# Mutations in a minibinder against a Rhodanobacter DUF4232 protein

The target was a DUF4232 domain-containing protein from an unclassified Rhodanobacter, possibly a single domain of it.

Target sequence: MIIALAMAAFAGATALPASSGSALLDCITSQVAIKFDSEGGIFSGMSQSGTLLVVRNISTSACRMPALPMLHFEDAAHHLLSIVRQVPKGMHPGPVLLPVSIAPGAEATAELHWVSGDVYDGHNCVSPTTAVVQVGTDTYRQPFSNQFCSAVNTPATFTQAWLKTDAVVTPSDGRPAVAK

Starting binder sequence: MEKLTEEEAEELFRREPREFLEYLVRRGLIPPLSEETKRRIIRRQRGPPKEFVRSLYERFIKRQ

Modelled complex:
């Protein structure tokens, strides 16, 4: 029995990355405040509507969200409504979407858009009262009062942008270096 | 009140984001916005603003 063990010191002497010691965890419902923000009506249209999904990290630790959080809609009786995210045509295989890191006190946002006017034959509209957002292994329920319309015998659809955090947090360039 | 192209809208928002929002209000394309709402919109869309401006351009400006 021989334990003349040479330490195979392959000193590929690299400074260890300081950040490699900690993995970013998925957000859980207690870490976030989720809301839908119409931004003063900027999403209003004749037969189109939209909102901003806002995910704010209210905890003291950074956490990650999927770039496209799963989202469902329910009626007042908590029944799942047939409202589905529109999948871009020809997306197979699609791009790999990396999770979005949200720092403490920061937010990530995504635009949602849908047809809200009764512009199809057959008057096929549904009106959710709740949006359900998947957060980690749990769900976050938020009041959501809107109308979705589609052709008869067709589920209503919406588009959902990727979650995006602010690139840089600096004072607005609206600062008056020159009076307006 | 001239109709902007997508490229002009992007440049205006990048350089003078409050002026771009006020252009939309003056054109009657969106309702008047409070200062707080304008700050919120601008903060969220700082950096490469293409997705936000394209969304507004497609909805409000392109329709001419």

All structures and binding outcomes described here were predicted by computer, and none was measured in an experiment.

## I41A+F52L+F60L

The first mutant shrank three hydrophobic side chains of the starting design. Binder I41, in helix 3, lay against target E39 and I42, while F52 and F60, in helix 4, touched target I42 and S44, respectively. Predicted binding was much weaker, and the starting design remained the current lead.

No reliable complex emerged. The smaller side chains may have covered this target loop poorly, although their effects could not be separated.

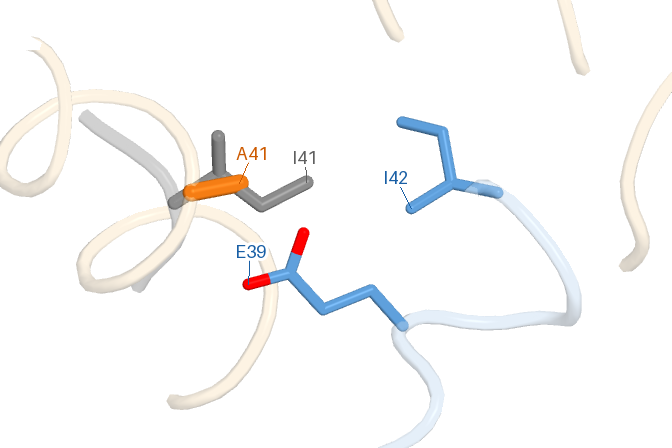
Binder I41A beside target E39 and I42, with the old side chain in gray, the new one in orange and target residues in blue. Only one of the repeated predictions is pictured each time, with dashes for its possible hydrogen bonds; some don't hold up in repeat predictions, and the text doesn't count them.

## P31E

Binder P31 sat in a loop, resting against target G41. With glutamate there, predicted affinity was higher, and this mutant became the current lead.

The binder moved, and E31 met target G40 through a backbone-to-backbone hydrogen bond. Proline lacks an amide hydrogen, so the benefit may have come from the backbone more than from the new charge. Binder T37 gained a hydrogen bond to target D37, L33 moved from target G40 to E39, and I30 lost its packing against target I42. Binder R44 left the like-charged target K35, though binder E36 approached the like-charged target E107.

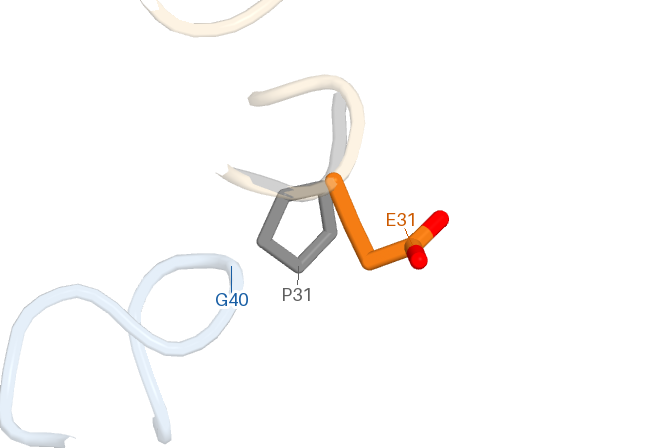
P31E and target G40, with the old binder superimposed on the new pose.

## G47E

Binder G47, in the loop after helix 3, had no lasting contact with the target. Replacing it with glutamate was predicted to weaken binding greatly, and the mutation was set aside.

The mutant could not be placed with confidence. No direct contact explained this, though the loop may have needed glycine's flexibility in this sequence context.

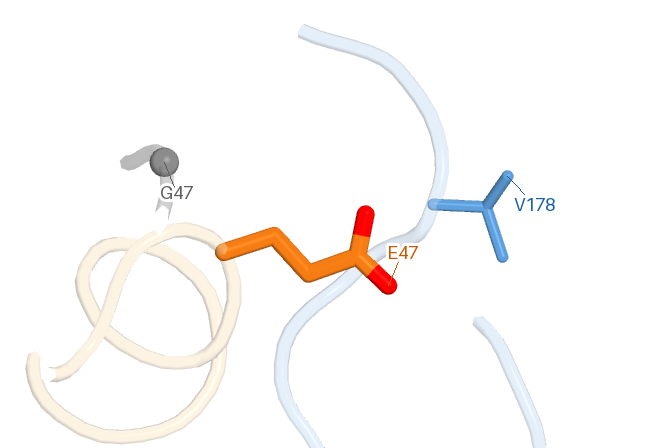
G47E and target V178, with the mutant overlaid on the earlier design's pose.

## E22R+R26E+G47E

Here G47E was joined by two charge reversals in binder helix 2. None of the original residues touched the target consistently. This mutant was expected to be a far weaker binder than the current lead and was dropped.

Its position on the target was again uncertain. The reversals did not rescue G47E, and their own effects remained unknown.

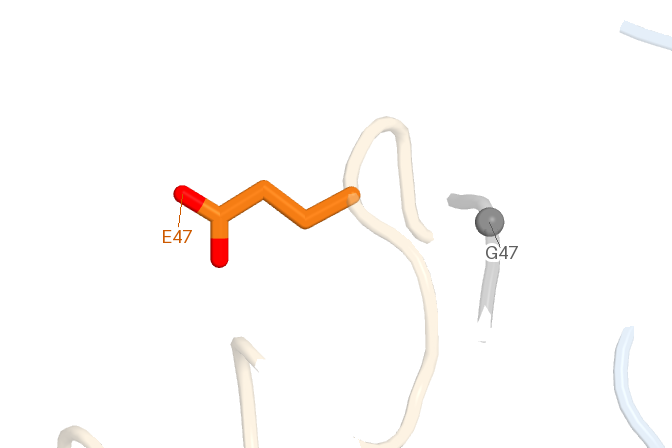
G47E in the triple mutant, overlaid on the earlier design's pose, with no target residue near enough to draw.

## R26E+G47E+P48G

This mutant combined R26E and G47E with the replacement of binder P48, a loop residue that also lacked steady target contact. Predicted binding was much stronger, and all three mutations joined P31E in the current lead.

The new residues made no steady target contacts either. Binder R44 gained a hydrogen bond to target T109, which hardly explained so large a change. Glycine at 48 may have restored flexibility lost at 47, which would fit the earlier G47E results, but P48G was never tested alone.

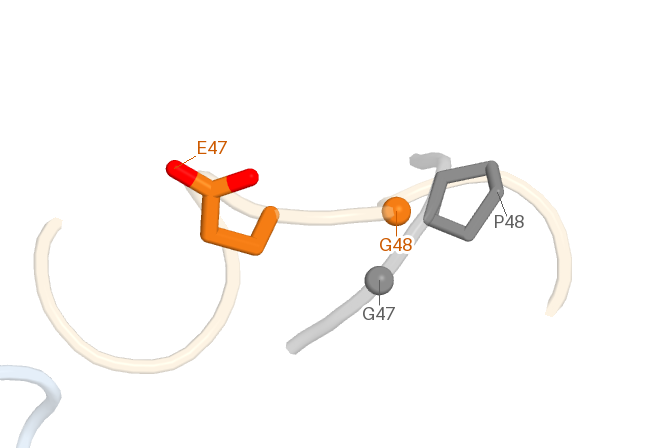
G47E and P48G, with the old binder superimposed on the new pose and no target residue near enough to draw.

## I41L

In the current lead, binder I41 leaned against target E39. Exchanging it for its isomer leucine left predicted affinity about the same, so isoleucine was kept.

L41 preserved the contact, suggesting that either branching pattern fitted. Binder I30 regained its packing against target I42, while the hydrogen bond from binder R44 to target T109 disappeared. That bond was therefore probably not decisive by itself.

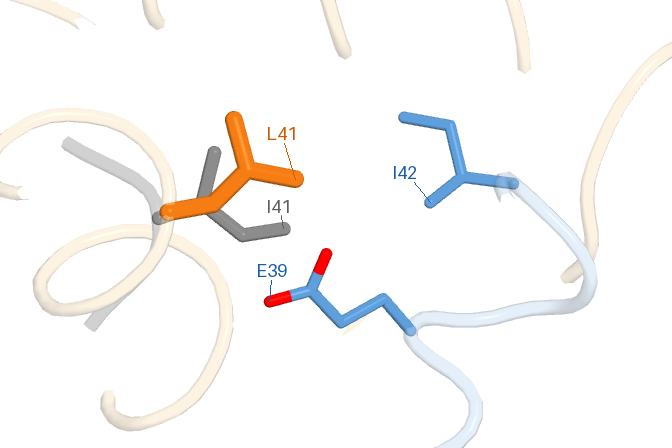
I41L next to target E39 and I42.

## I30L+R44Y+F60L

Binder I30, in a loop, grazed target G40 and I42, and F60 now rested on I42. Binder R44, in helix 3, formed salt bridges with target E39 and E111, lay against L52 and hydrogen-bonded to T109. Together, the three mutations were predicted to weaken binding sharply and were not retained.

No dependable binding mode was found. Tyrosine cannot supply arginine's positive charge, a plausible cause, but the two leucines may also have contributed.

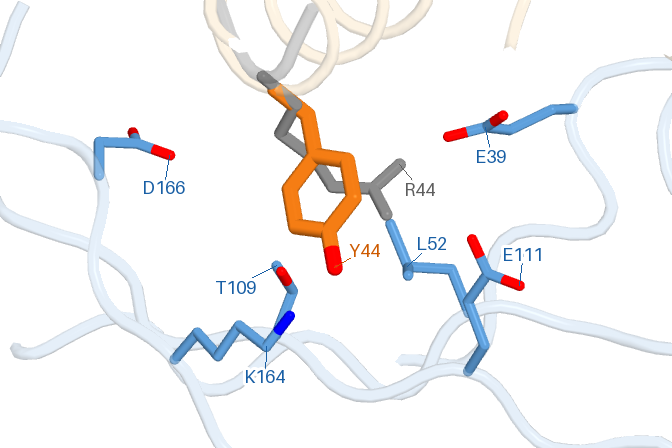
R44Y among target E39, L52, T109, E111, K164 and D166, with the mutant overlaid on the earlier design's pose.

## R40Y

Binder R40 reached from helix 3 to the target's strands, pairing with D37 and E107 and lying across L52 and V54, close to the like-charged K35. With tyrosine in its place, predicted affinity was far lower, and arginine stayed.

The model gave no trustworthy placement. The site probably favored a flexible chain that could cross hydrophobic residues and still deliver a positive charge to the carboxylates. Any relief of repulsion from target K35 apparently did not compensate.

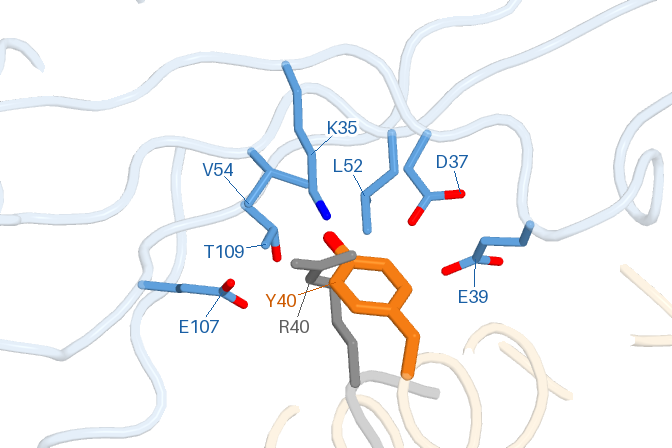
R40Y with target K35, D37, E39, L52, V54, E107 and T109.

## L56F

Binder L56, in helix 4, nestled against target I42. The phenylalanine mutant was expected to be a much weaker binder, leaving the current lead in place.

F56 still touched target I42, but the binder shifted, separating its F60 from I42 and breaking the R44 hydrogen bond to target T109. The larger ring may have crowded a cluster in which several binder side chains shared one target residue.

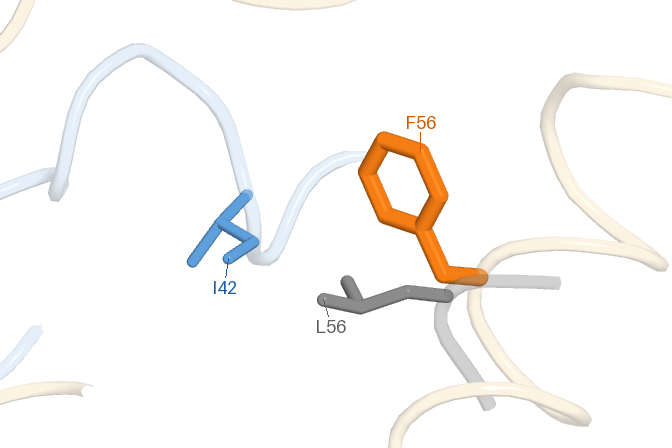
L56F against target I42.

## R63S

Binder R63, near the end of helix 4, only brushed target M46. Predicted binding was much weaker with serine, and the mutation was discarded.

S63 had no steady target contact. Losing so marginal an interaction did not explain the size of the effect. Serine's lower helix propensity or the loss of a positive charge near an acidic surface might have mattered.

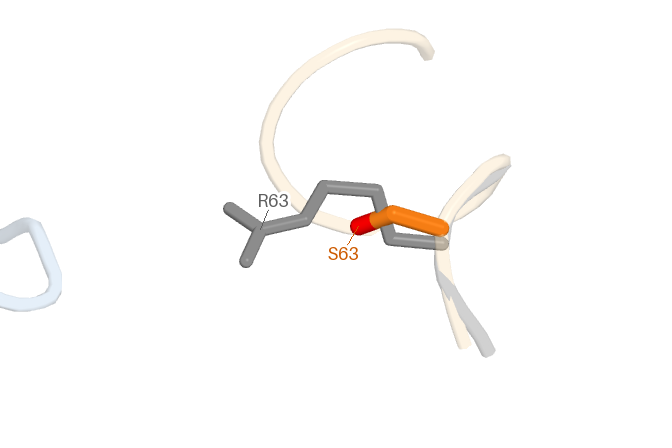
R63S, with the old binder superimposed on the new pose and no target residue near enough to draw.

## I30L+E31Y+R43L

Binder I30 lightly touched target G40 and I42, and E31 made the backbone hydrogen bond to G40. Binder R43, in helix 3, formed salt bridges with target E107 and D166. Predicted affinity for the triple mutant was far lower, and it went no further.

The complex was too uncertain to yield contacts. Tyrosine retains a backbone amide hydrogen, whereas leucine cannot form a salt bridge, so R43L was a reasonable suspect, though it was not isolated.

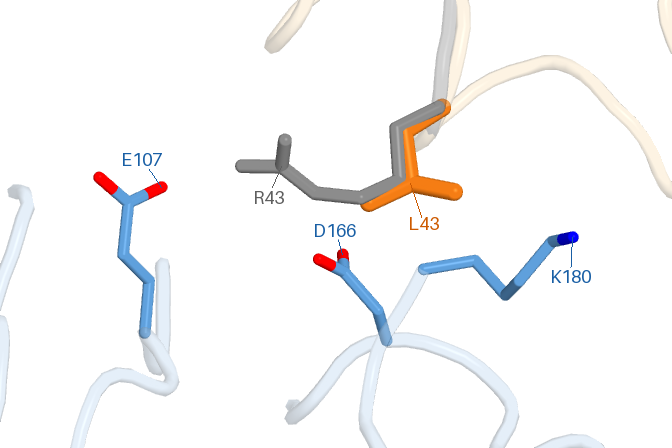
R43L near target E107, D166 and K180, with the mutant overlaid on the earlier design's pose.

## T37Y+R40H+R46M

All three positions lay in binder helix 3. T37 hydrogen-bonded to target D37 and touched E39, R40 paired with target D37 and E107, and R46 hydrogen-bonded to the backbone of target A167. The combination was predicted to weaken binding greatly and was not adopted.

No convincing docking resulted. Histidine is shorter than arginine and mostly neutral, so the result was consistent with R40Y. Tyrosine's bulk at 37 and methionine's lack of a side-chain hydrogen-bond donor at 46 could also have played a part.

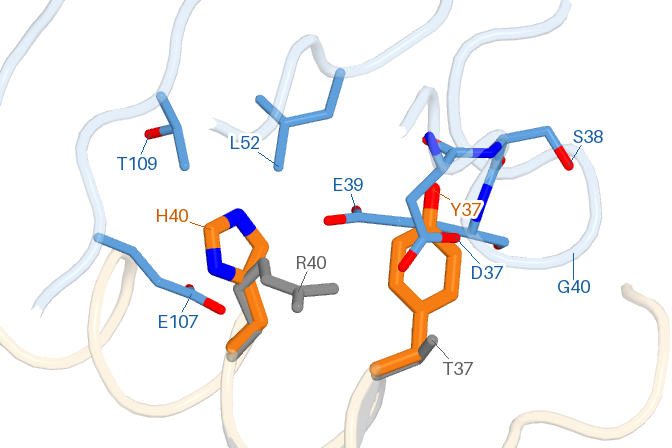
R40H and T37Y near target D37, E39, L52, E107 and T109, with the mutant overlaid on the earlier design's pose.

## R44L

This mutant changed only binder R44, the partner of target E39, E111, L52 and T109. Leucine was expected to make a far weaker binder, and R44 was retained.

L44 lay against target L52, T109 and E111 without arginine's salt bridges or hydrogen bond. As the binder slid, its S34 gained hydrogen bonding to target E39 and its I30 met target I42. However, binder E36, I41 and F52 lost their interactions with target K35, E39 and I42, respectively. Hydrophobic contact alone seemed insufficient to hold the helix in position.

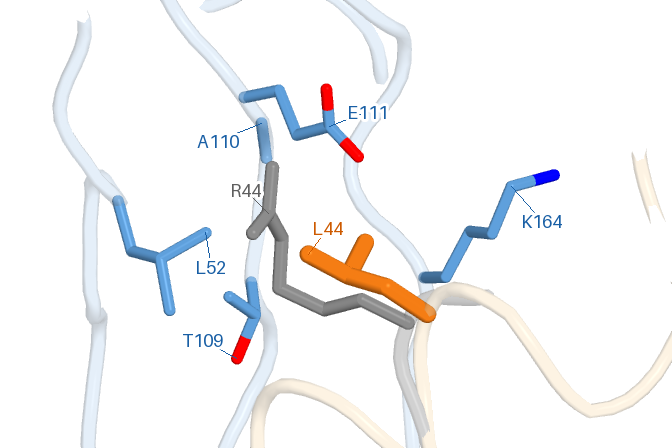
R44L among target L52, T109, A110, E111 and K164, with the old binder superimposed on the new pose.

## I30K+L33D+L56Y

In the binder, loop residue I30 skimmed target G40 and I42, loop residue L33 rested on target E39, and L56 touched target I42. With all three replaced, predicted binding was much weaker, and the current lead was unchanged.

Binder K30 and D33 hydrogen-bonded to the backbones of target E39 and G40, respectively. Y56 kept contact with target I42, but binder F60 lost it and R44 lost its bond to target T109, as with L56F. Crowding by a ring was again plausible, as was the cost of stripping water from the new charges.

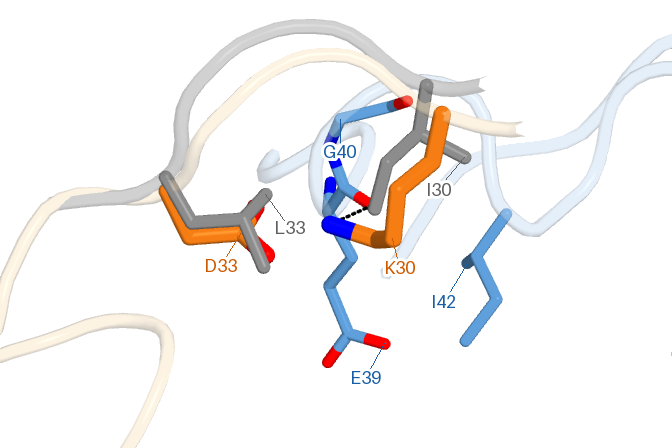
I30K and L33D beside target E39, G40 and I42.

## R44Q

Binder R44, salt-bridged to target E39 and E111, was replaced by polar but neutral glutamine. Predicted affinity was far lower, and the mutation was not carried forward.

The binder adopted a different binding mode, with Q44 touching target D166 and hydrogen-bonding to the backbones of T165 and A167. Taken with the leucine and tyrosine mutants, this suggested that the original site needed arginine's charge, reach or both.

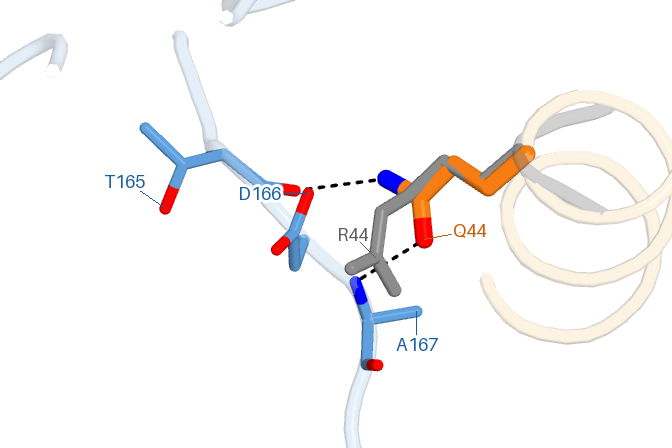
R44Q with target T165, D166 and A167, the old binder being superimposed on the new pose.

## L56G

Glycine removed the side chain with which binder L56 contacted target I42. This was predicted to weaken binding substantially, so leucine remained.

G56 made no lasting target contact, and the binder repositioned. Its R40 and R44 left target L52, and R44 also lost its bond to T109. Binder I30 settled against target G40, and R63 hydrogen-bonded to the backbone of target S44. Glycine probably left a gap and may have loosened helix 4. Given the aromatic mutants, the position appeared to favor an intermediate size.

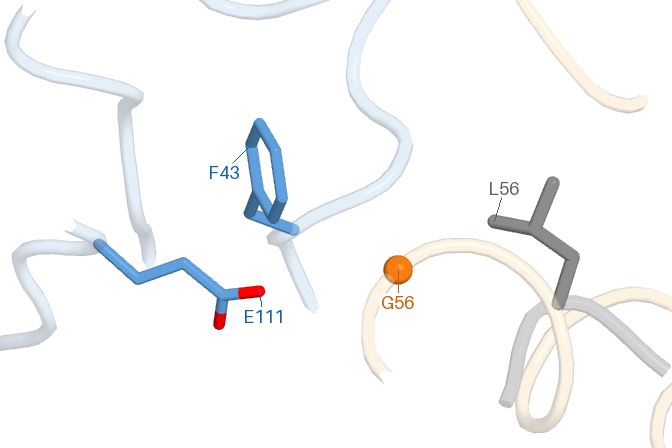
L56G with target F43 and E111, the old binder being superimposed on the new pose.

## I30L+F52T+F60Y

Binder F52 and F60 both pressed against target I42, and I30 made glancing contact with target G40 and I42. The triple mutant was expected to be a much weaker binder and was not kept.

Its placement could not be established. A small polar threonine and an added tyrosine hydroxyl may have disrupted the hydrophobic cluster around target I42, but no single mutation could be held responsible.

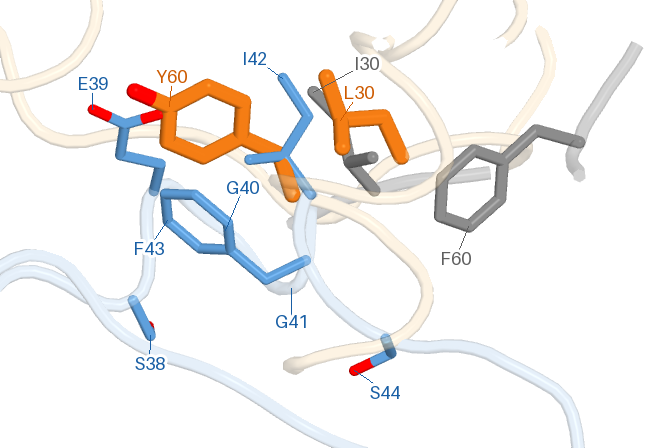
F60Y and I30L along the target loop from S38 to S44, with the mutant overlaid on the earlier design's pose.

## The resulting design

The best design overall carried R26E+P31E+G47E+P48G. Its predicted binding was much stronger than that of the starting design, and its interface was modelled with confidence.

Final binder sequence: MEKLTEEEAEELFRREPREFLEYLVERGLIEPLSEETKRRIIRRQREGPKEFVRSLYERFIKRQ

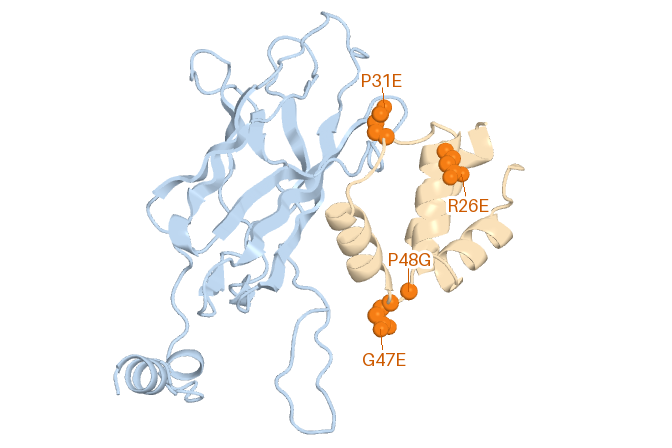
The whole final complex, with the target in pale blue, the binder in pale orange and side chains that differ from the start as orange spheres.

## What the predictions favor

The predictions favored long, positive side chains on binder helix 3. R40 paired with target D37 and E107, and R44 with target E39 and E111, while both lay against target L52. Every neutral replacement tested at these positions gave much weaker predicted binding. Binder R43 and R46 extended the interface to target D166 and A167, though they were changed only in combinations.

Target I42 called for a fitted hydrophobic cluster of binder F52, L56 and F60. Leucine was preferred at 56 over both an aromatic ring and glycine. At binder position 41, beside target E39, isoleucine and leucine served about equally. Glutamate was favored over proline at binder position 31, probably because it allowed backbone hydrogen bonding to target G40.

The models argued against neutralizing the central arginines, reshaping the cluster around target I42 and assuming that residues with little target contact were free to change. Binder R63 was favored over serine, and G47E was favorable only in the mutant that also carried R26E and P48G, a set best kept together.